The target is the Virulence factor membrane-bound polymerase C-terminal domain-containing protein from Paludibacterium denitrificans.

Target sequence: MEKIIAIGRNPLWAMEADGVLANYLDPSRDQLALKKDIFERLAAYRPYPNLLTKLAVIQALDGQPALARQNIVLLLASYPDAAPVTYAMLQRRPEPEVQPLAELAKTAAEAYLKAGANTDA

Starting nanobody, numbered sequentially along the chain: EVQLQASGGGLVQPGGSLRLSCAASGITVSRYAMSWYRQAPGKQREVVATILIVGALLYQDSVEGRFTISRDMAKNTVYLQMNSLKPEDTAVYFCNAVRRGRGLYEYWGQGTQVTVSS

In silico complex, binder last:
């Protein structure tokens, strides 16, 4: 059975020019439409956890909470071990639109860590 | 060869209940994150409830407390118990299975119509 995975595991991505650009873009309201287009294109190509998280934040800020939730759920379904880092990233955000996403990640992270504790301690 | 067969939809009055079933073949439901999605006419499809591989339950805010997702390993079936139904729950409901392996594996079932009207 699986062991408890420490919080703070960070997938490092080395991507072509577009991936490098995404690492420097904060998913904030500043230039929202442009950032959304960039994150949507990159996520359609390679839906890595960091990218899905940023896309979800930008979608929530753009008034698309259903799409944002869908991307967080996809992330958590596809990368169960990313849940603690995803929660850490989302809980730091001050925007009220992001809080529901952080709650999803928290629920998944707690279950993920508990499952490791139950099987291996 | 993977099939997800959703059933249990129907017409119900506000406040009523329905139980959707998603019988899976070609996959084992415990090895996938299983979700119910819904799509109302003219709207984008949205995730309603998910049971993650580790058992965590995730719900859309508008259904939490009213809907319950579950899985029965012996029957290889996922359920959505829908209580206190409202007209805004009217949609086609789809079962979905996702896991990561050599790539992303995702499967969709056919939809089942849920209509809530007085």
């Amino acid at each position: 059975m699986e062991k408890i995975i420490a919080i703070g595991r960070n997938p490092l991505w080395a991507m072509e020019a577009d991936g490098v650009l995404a690492n420097y873009l904060d998913p904030s309201r500043d230039q929202l439409a442009l950032k959304k287009d960039i994150f949507e294109r990159l996520a359609a190509y390679r839906p890595y956890p960091n990218l899905l998280t940023k896309l979800a934040v930008i979608q929530a800020l753009d008034g698309q909470p259903a799409l944002a939730r869908q991307n967080i759920v996809l992330l958590l379904a596809s990368y169960p071990d990313a849940a603690p880092v995803t929660y850490a990233m989302l809980q730091r955000r001050p925007e009220p639109e992001v809080q529901p996403l952080a709650e999803l990640a928290k629920t998944a992270a707690e279950a993920y860590l508990k499952a490791g504790a139950n099987t291996d301690a | 060869e993977v099939q997800l067969q959703a059933s249990g939809g129907g017409l119900v009055q506000p406040g009523g209940s329905l139980r959707l079933s998603c019988a899976a073949s070609g996959i084992t439901v415990s090895r996938y994150a299983m979700s119910w999605y819904r799509q109302a006419p003219g709207k984008q499809r949205e995730v309603v409830a998910t049971i993650l591989i580790v058992g965590a339950l995730l719900y859309q805010d508008s259904v939490e407390g009213r809907f319950t997702i579950s899985r029965d390993m012996a029957k290889n079936t996922v359920y959505l118990q829908m209580n206190s139904l409202k007209p805004e729950d009217t949609a086609v409901y789809f079962c979905n299975a996702v896991r990561r392996g050599r790539g992303l594996y995702e499967y969709w079932g056919q939809g089942t119509q849920v209509t809530v009207s007085s």

All structures and binding outcomes here are computed predictions, not measurements.

## Round 1

The binder's Thr50 in CDR2 rests on target Val73, and its Leu104 in CDR3 grazes target Leu74 and Ser78. Are T50S and L104F likely to hurt the interaction?

Result: Yes, predicted binding falls sharply, and the variant cannot be placed reliably. Serine loses a methyl group and phenylalanine adds a rigid ring, so either a gap or crowding could be responsible. The starting design remains the running best.

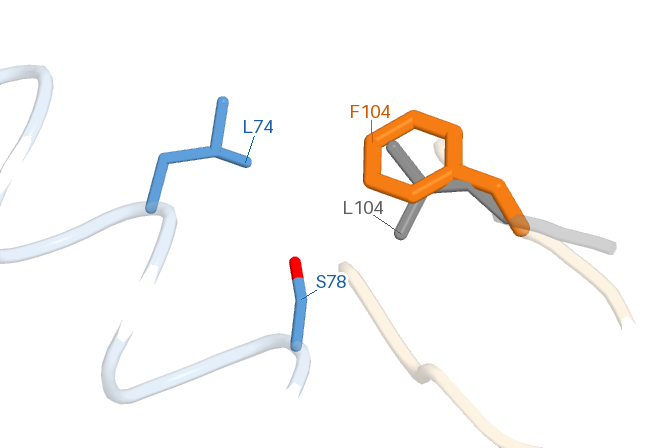
L104F overlaid on the earlier pose near target Leu74 and Ser78, with the old side chain gray, the new one orange and target residues blue. Dashes in these pictures mark polar contacts in a single prediction; only those that persist from model to model count as bonds in the text.

## Round 2

Binder Leu57 brushes target Thr107. Binder Arg100 lies against target Ser78 and Tyr79, hydrogen-bonds to the Ser78 backbone and forms a salt bridge with Asp81. What do L57M and R100Y do to affinity?

Result: They lower predicted affinity greatly, leaving no dependable pose. Tyrosine cannot supply arginine's charge, a plausible cause, though the methionine may contribute. Neither is kept.

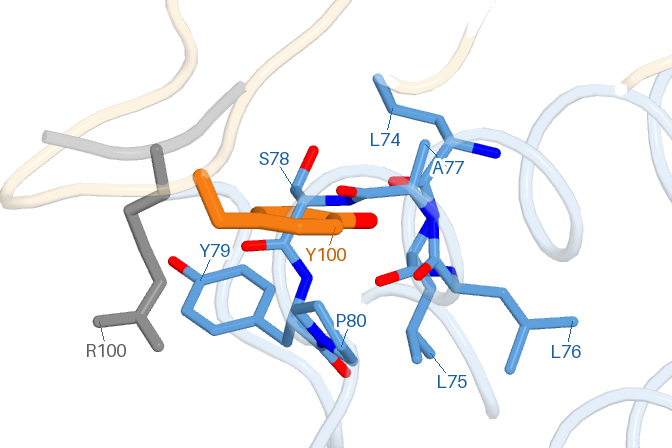
R100Y overlaid on the earlier pose beside target Leu74 through Pro80.

## Round 3

Binder Thr50 sits against target Val73. Before T50S alone goes on the order sheet, does it hurt binding?

Result: Yes, modelled binding suffers and the pose becomes uncertain, so threonine stays. Its methyl group probably provides useful nonpolar contact with the valine. The loss is smaller than in round 1, suggesting that L104F adds a penalty there.

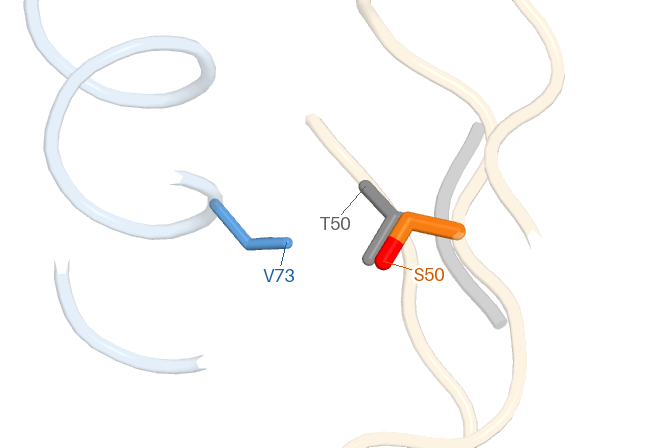
T50S beside target Val73.

## Round 4

Binder Leu52 in CDR2 nestles against target Leu76, Ala77 and Ala108, while binder Arg100 engages Ser78, Tyr79 and Asp81. Would L52W with R100M harm the interaction?

Result: Yes, the predicted harm is severe, with no trustworthy placement. Tryptophan may be too large for leucine's spot, and methionine lacks arginine's charge and side-chain hydrogen-bond donors. Both are discarded.

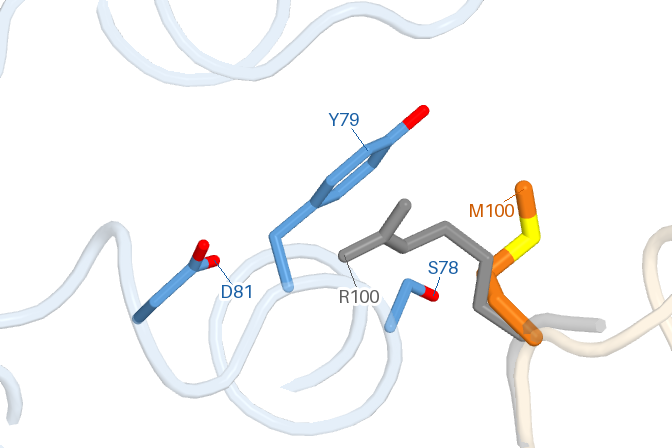
R100M overlaid on the earlier pose near target Ser78, Tyr79 and Asp81.

## Round 5

Binder Leu52 again starts on target Leu76, Ala77 and Ala108, and binder Arg100 on Ser78, Tyr79 and Asp81. How does affinity respond to L52K with R100F?

Result: Computed affinity drops steeply, and no convincing complex forms. Lysine would bring a charge into a nonpolar patch, while phenylalanine removes one from a polar contact. Either could explain the loss, and the running best is unchanged.

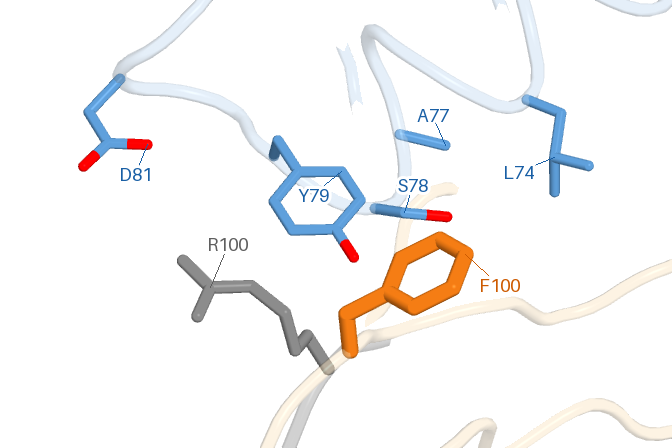
R100F overlaid on the earlier pose near target Ala77, Ser78, Tyr79 and Asp81.

## Round 6

The binder's Gly101 and Gly103 in CDR3 have no lasting contact with the target. Does binding suffer with G101S and G103M?

Result: No, the pair is predicted to help and becomes part of the running best. Neither new residue holds a steady contact, although binder Ala56 now meets target Thr107. Replacing flexible glycines may steady the loop, but the contacts do not explain the gain.

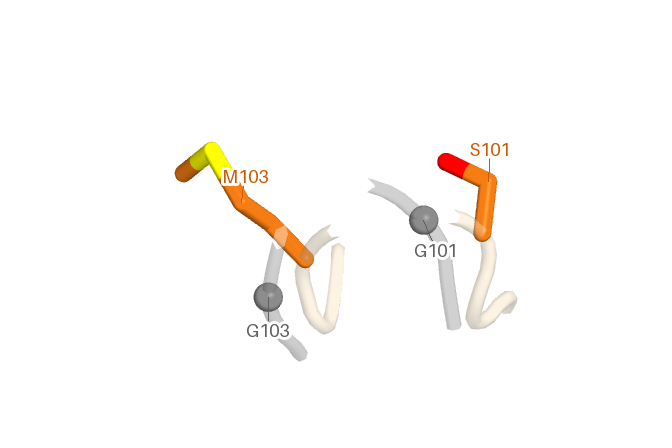
G101S and G103M, with no target residue close enough to be drawn.

## Round 7

In CDR2, binder Val54 touches target Ala111 and Ala115, and the backbone of binder Tyr59 hydrogen-bonds to target Arg69. Are V54L and Y59W likely to weaken the interaction?

Result: Yes, heavily, according to a prediction that yields no reliable pose. Both side chains grow, which might crowd the target's helices or shift the backbone that meets Arg69. Neither is carried forward.

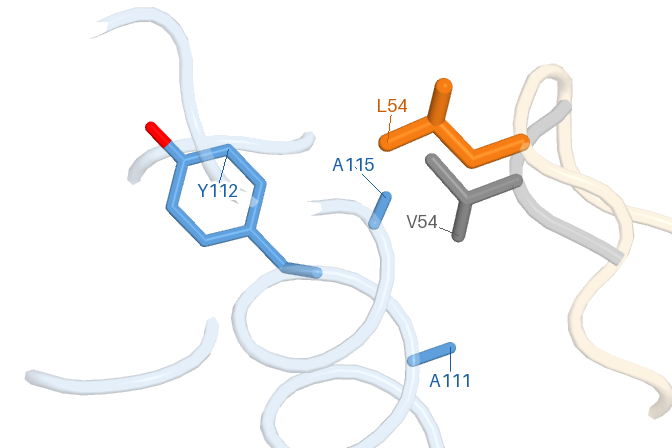
V54L near target Ala111, Tyr112 and Ala115.

## Round 8

Binder Ala33 in CDR1 faces target Ala77, and binder Arg100 in the running best leans on Ser78 and Tyr79. What happens to affinity with A33V and R100L?

Result: Expected affinity is much lower, and the binder has no clear position. Valine may overfill the close alanine-to-alanine fit, while leucine lacks arginine's reach and polar tip. The pair is dropped.

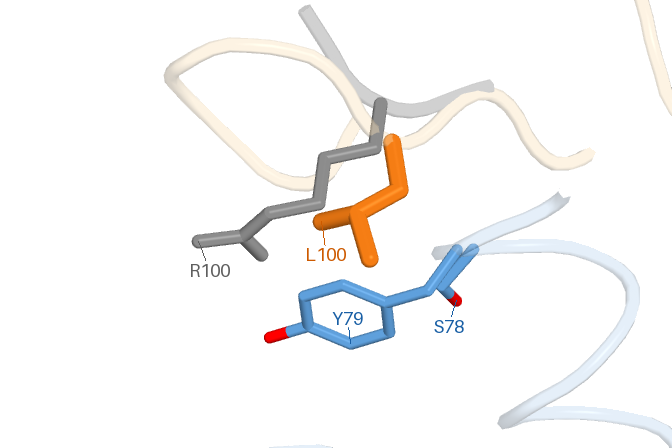
R100L overlaid on the earlier pose beside target Ser78 and Tyr79.

## Round 9

Binder Val54 contacts target Ala111 and Ala115, and binder Leu58 in CDR2 lies on target Leu104 and Thr107. Before V54S and L58R are ordered, do they hurt binding?

Result: Yes, predicted binding suffers badly, with no settled pose. Serine offers less surface than valine, and arginine would press a charge against the target's leucine, so nonpolar contact may be lost at both sites. Both are set aside.

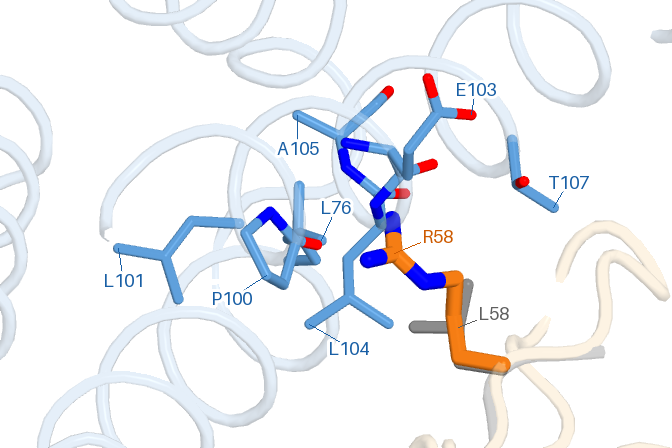
L58R overlaid on the earlier pose near target Leu76, Pro100, Leu104 and Thr107.

## Round 10

Binder Leu58 covers target Leu104 and Thr107, while binder Arg100 adjoins Ser78 and Tyr79. Could L58V with R100K damage the interaction?

Result: Yes, the modelled damage is large, and the placement is unreliable. Both mutations preserve chemical class, but valine is shorter than leucine and lysine lacks arginine's flat guanidinium group. Shape may therefore matter at one or both sites. The running best stands.

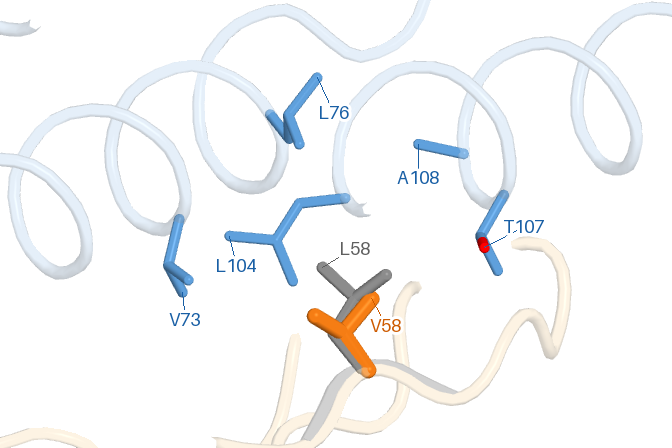
L58V overlaid on the earlier pose near target Val73, Leu76, Leu104 and Thr107.

## Round 11

Binder Ser35 in CDR1 has no consistent target contact, and binder Ala56 in CDR2 meets target Thr107. What do S35N and A56Y do to affinity?

Result: They cut predicted affinity sharply and leave the pose unresolved. Tyrosine may not fit where alanine approaches the helix, though asparagine could also disturb the binder's own packing. Neither stays.

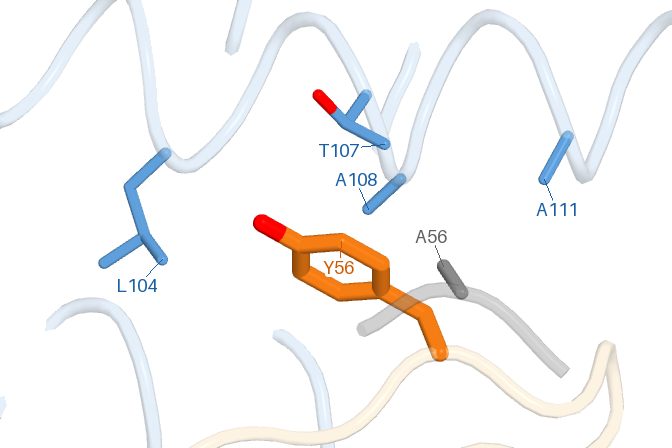
A56Y near target Leu104, Thr107, Ala108 and Ala111.

## Round 12

Binder Val54 rests against target Ala111 and Ala115. Before V54T joins the order sheet, does it hurt binding?

Result: No, it is predicted to help, giving a new running best. Thr54 keeps the Ala111 contact but leaves Ala115. Binder Gln44 regains a starting contact with target Leu67, binder Ile53 reaches Pro80, and binder Ala56 eases off Thr107.

Threonine retains valine's branched shape, unlike the leucine and serine tried earlier, and its hydroxyl may suit a partly exposed edge.

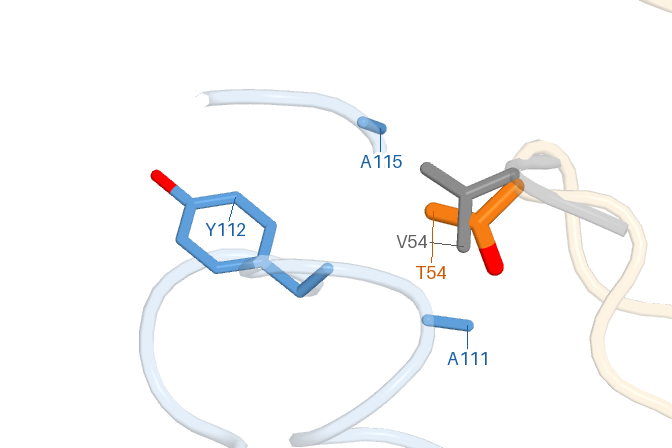
V54T near target Ala111, Tyr112 and Ala115.

## Round 13

Binder Leu58 sits on target Leu104 and Thr107, while the binder's own Leu104 skims target Ser78. Are L58F and L104N likely to impair the interaction?

Result: Yes, the computed loss is large, and no dependable complex emerges. A rigid ring may fit poorly at position 58, and asparagine removes nonpolar surface from CDR3. Both are rejected.

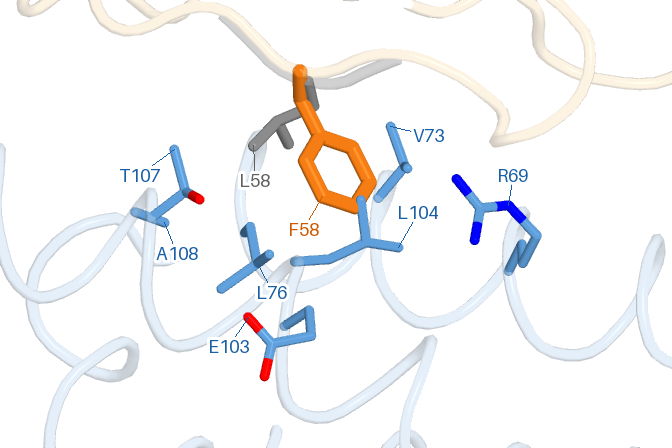
L58F overlaid on the earlier pose near target Val73, Leu76, Leu104 and Thr107.

## Round 14

Binder Ser35 now lightly touches target Val73, and binder Leu58 spans target Leu104 and Thr107. Which way do S35Q and L58I move affinity?

Result: Far down, in the prediction, so neither is kept. Gln35 only brushes target Val73 and Ala77, and Ile58 holds target Leu104 but loses Thr107. Binder Leu104 settles onto Ser78, while framework residues Tyr37 and Gln44 lose target Gln70 and Leu67. The altered shapes may tilt the binder, loosening its framework contacts.

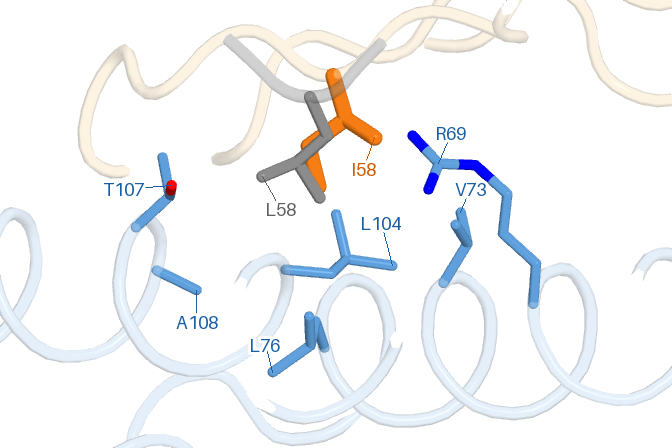
L58I near target Val73, Leu76, Leu104 and Thr107.

## Round 15

Binder Ile53 in CDR2 contacts target Pro80, and binder Leu104 just reaches target Ser78. Would ordering I53V with L104I cost any binding?

Result: No, predicted binding improves, and both enter the running best. Val53 has no steady contact, but Ile104 fits against target Pro47 and Ser78, and binder Val47 gains target Arg69. Isoleucine's branching may suit these loop and helix-end residues, though neither mutation is tested alone.

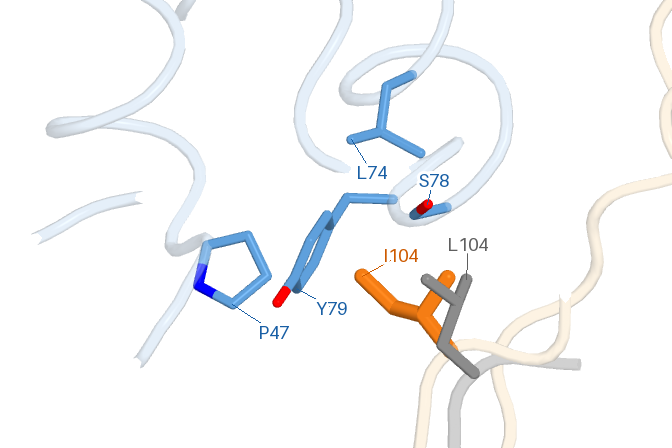
L104I near target Pro47, Leu74, Ser78 and Tyr79.

## Round 16

Binder Ala56 grazes target Thr107, Ala108 and Ala111, and binder Tyr59 makes faint contact with target Arg69 and Leu104. Are A56F and Y59K likely to hurt the interaction?

Result: Yes, a steep decline is predicted, with no credible pose. As in round 11, a ring at position 56 may lack room, and lysine could also be repelled by Arg69. The running best holds.

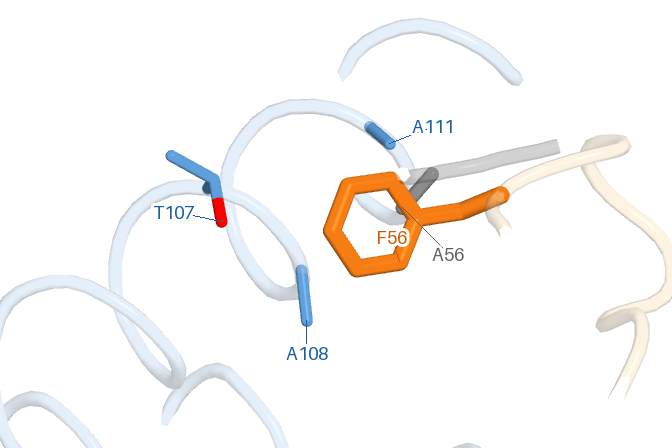
A56F near target Thr107, Ala108 and Ala111.

## Round 17

Binder Leu58 lies against target Leu104 and Thr107. What does L58G do to affinity?

Result: It lowers modelled affinity greatly, and the binder loses any definite placement, so leucine stays. Glycine removes the side chain and loosens the backbone. This isolated mutation shows that Leu58 matters, and the losses in variants with arginine, valine, phenylalanine and isoleucine are consistent with a need for leucine's particular nonpolar shape.

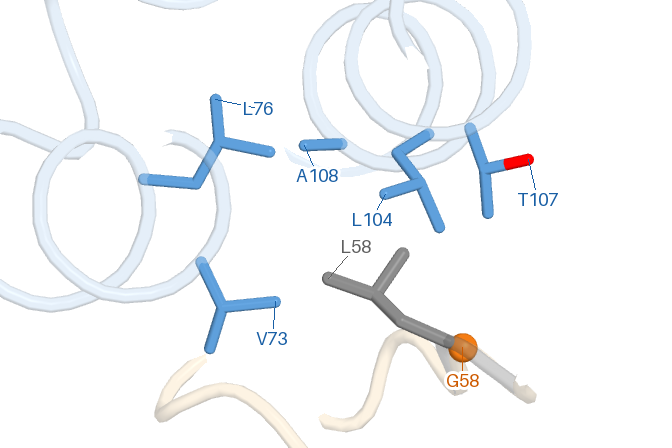
L58G overlaid on the earlier pose near target Val73, Leu76, Leu104 and Thr107.

## What the target wants

The best design overall comes from round 15 and carries I53V, V54T, G101S, G103M and L104I. It has a confidently modelled interface and is predicted to bind far better than the start.

Final sequence: EVQLQASGGGLVQPGGSLRLSCAASGITVSRYAMSWYRQAPGKQREVVATILVTGALLYQDSVEGRFTISRDMAKNTVYLQMNSLKPEDTAVYFCNAVRRSRMIYEYWGQGTQVTVSS

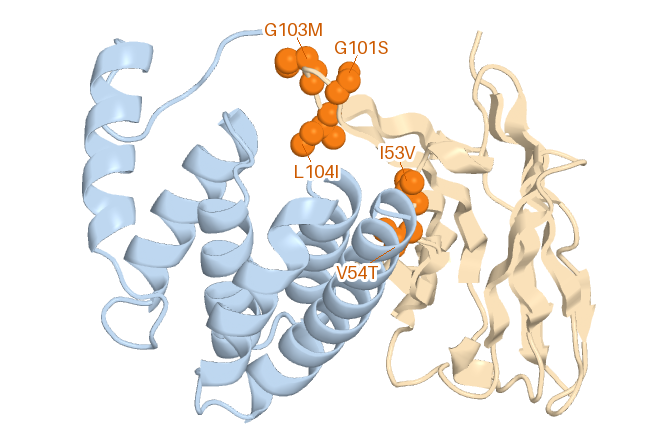
The whole final complex, with the target pale blue, the binder pale orange and side chains that differ from the start as orange spheres.

The predictions favor compact, mostly nonpolar side chains against the target's helices. Binder Leu58 on target Leu104 and Thr107, and binder Thr50 on Val73, have the clearest support from single mutations. Binder Leu52 covers Leu76, Ala77 and Ala108, with binder Ala33 and Val98 also meeting Ala77. Beside target Ala111, threonine is preferred to valine at position 54. The framework's Tyr37, Gln44, Val47 and Gln60 extend the interface across target Leu67, Arg69, Gln70 and Val73.

In CDR3, the predictions favor Ile104 against target Pro47 and Ser78, and Arg100 lying on Ser78 and Tyr79 with a hydrogen bond to the Ser78 backbone. Every variant replacing Arg100 fares much worse, though each carries a second mutation. Serine and methionine together are preferred to the glycines at 101 and 103.

The computed results argue against trimming Thr50 or Leu58. More tentatively, since the evidence comes from paired mutations, they discourage aromatic rings at binder positions 52, 56, 58 and 104, charges at 52 and 58, and larger side chains at 33 and 35.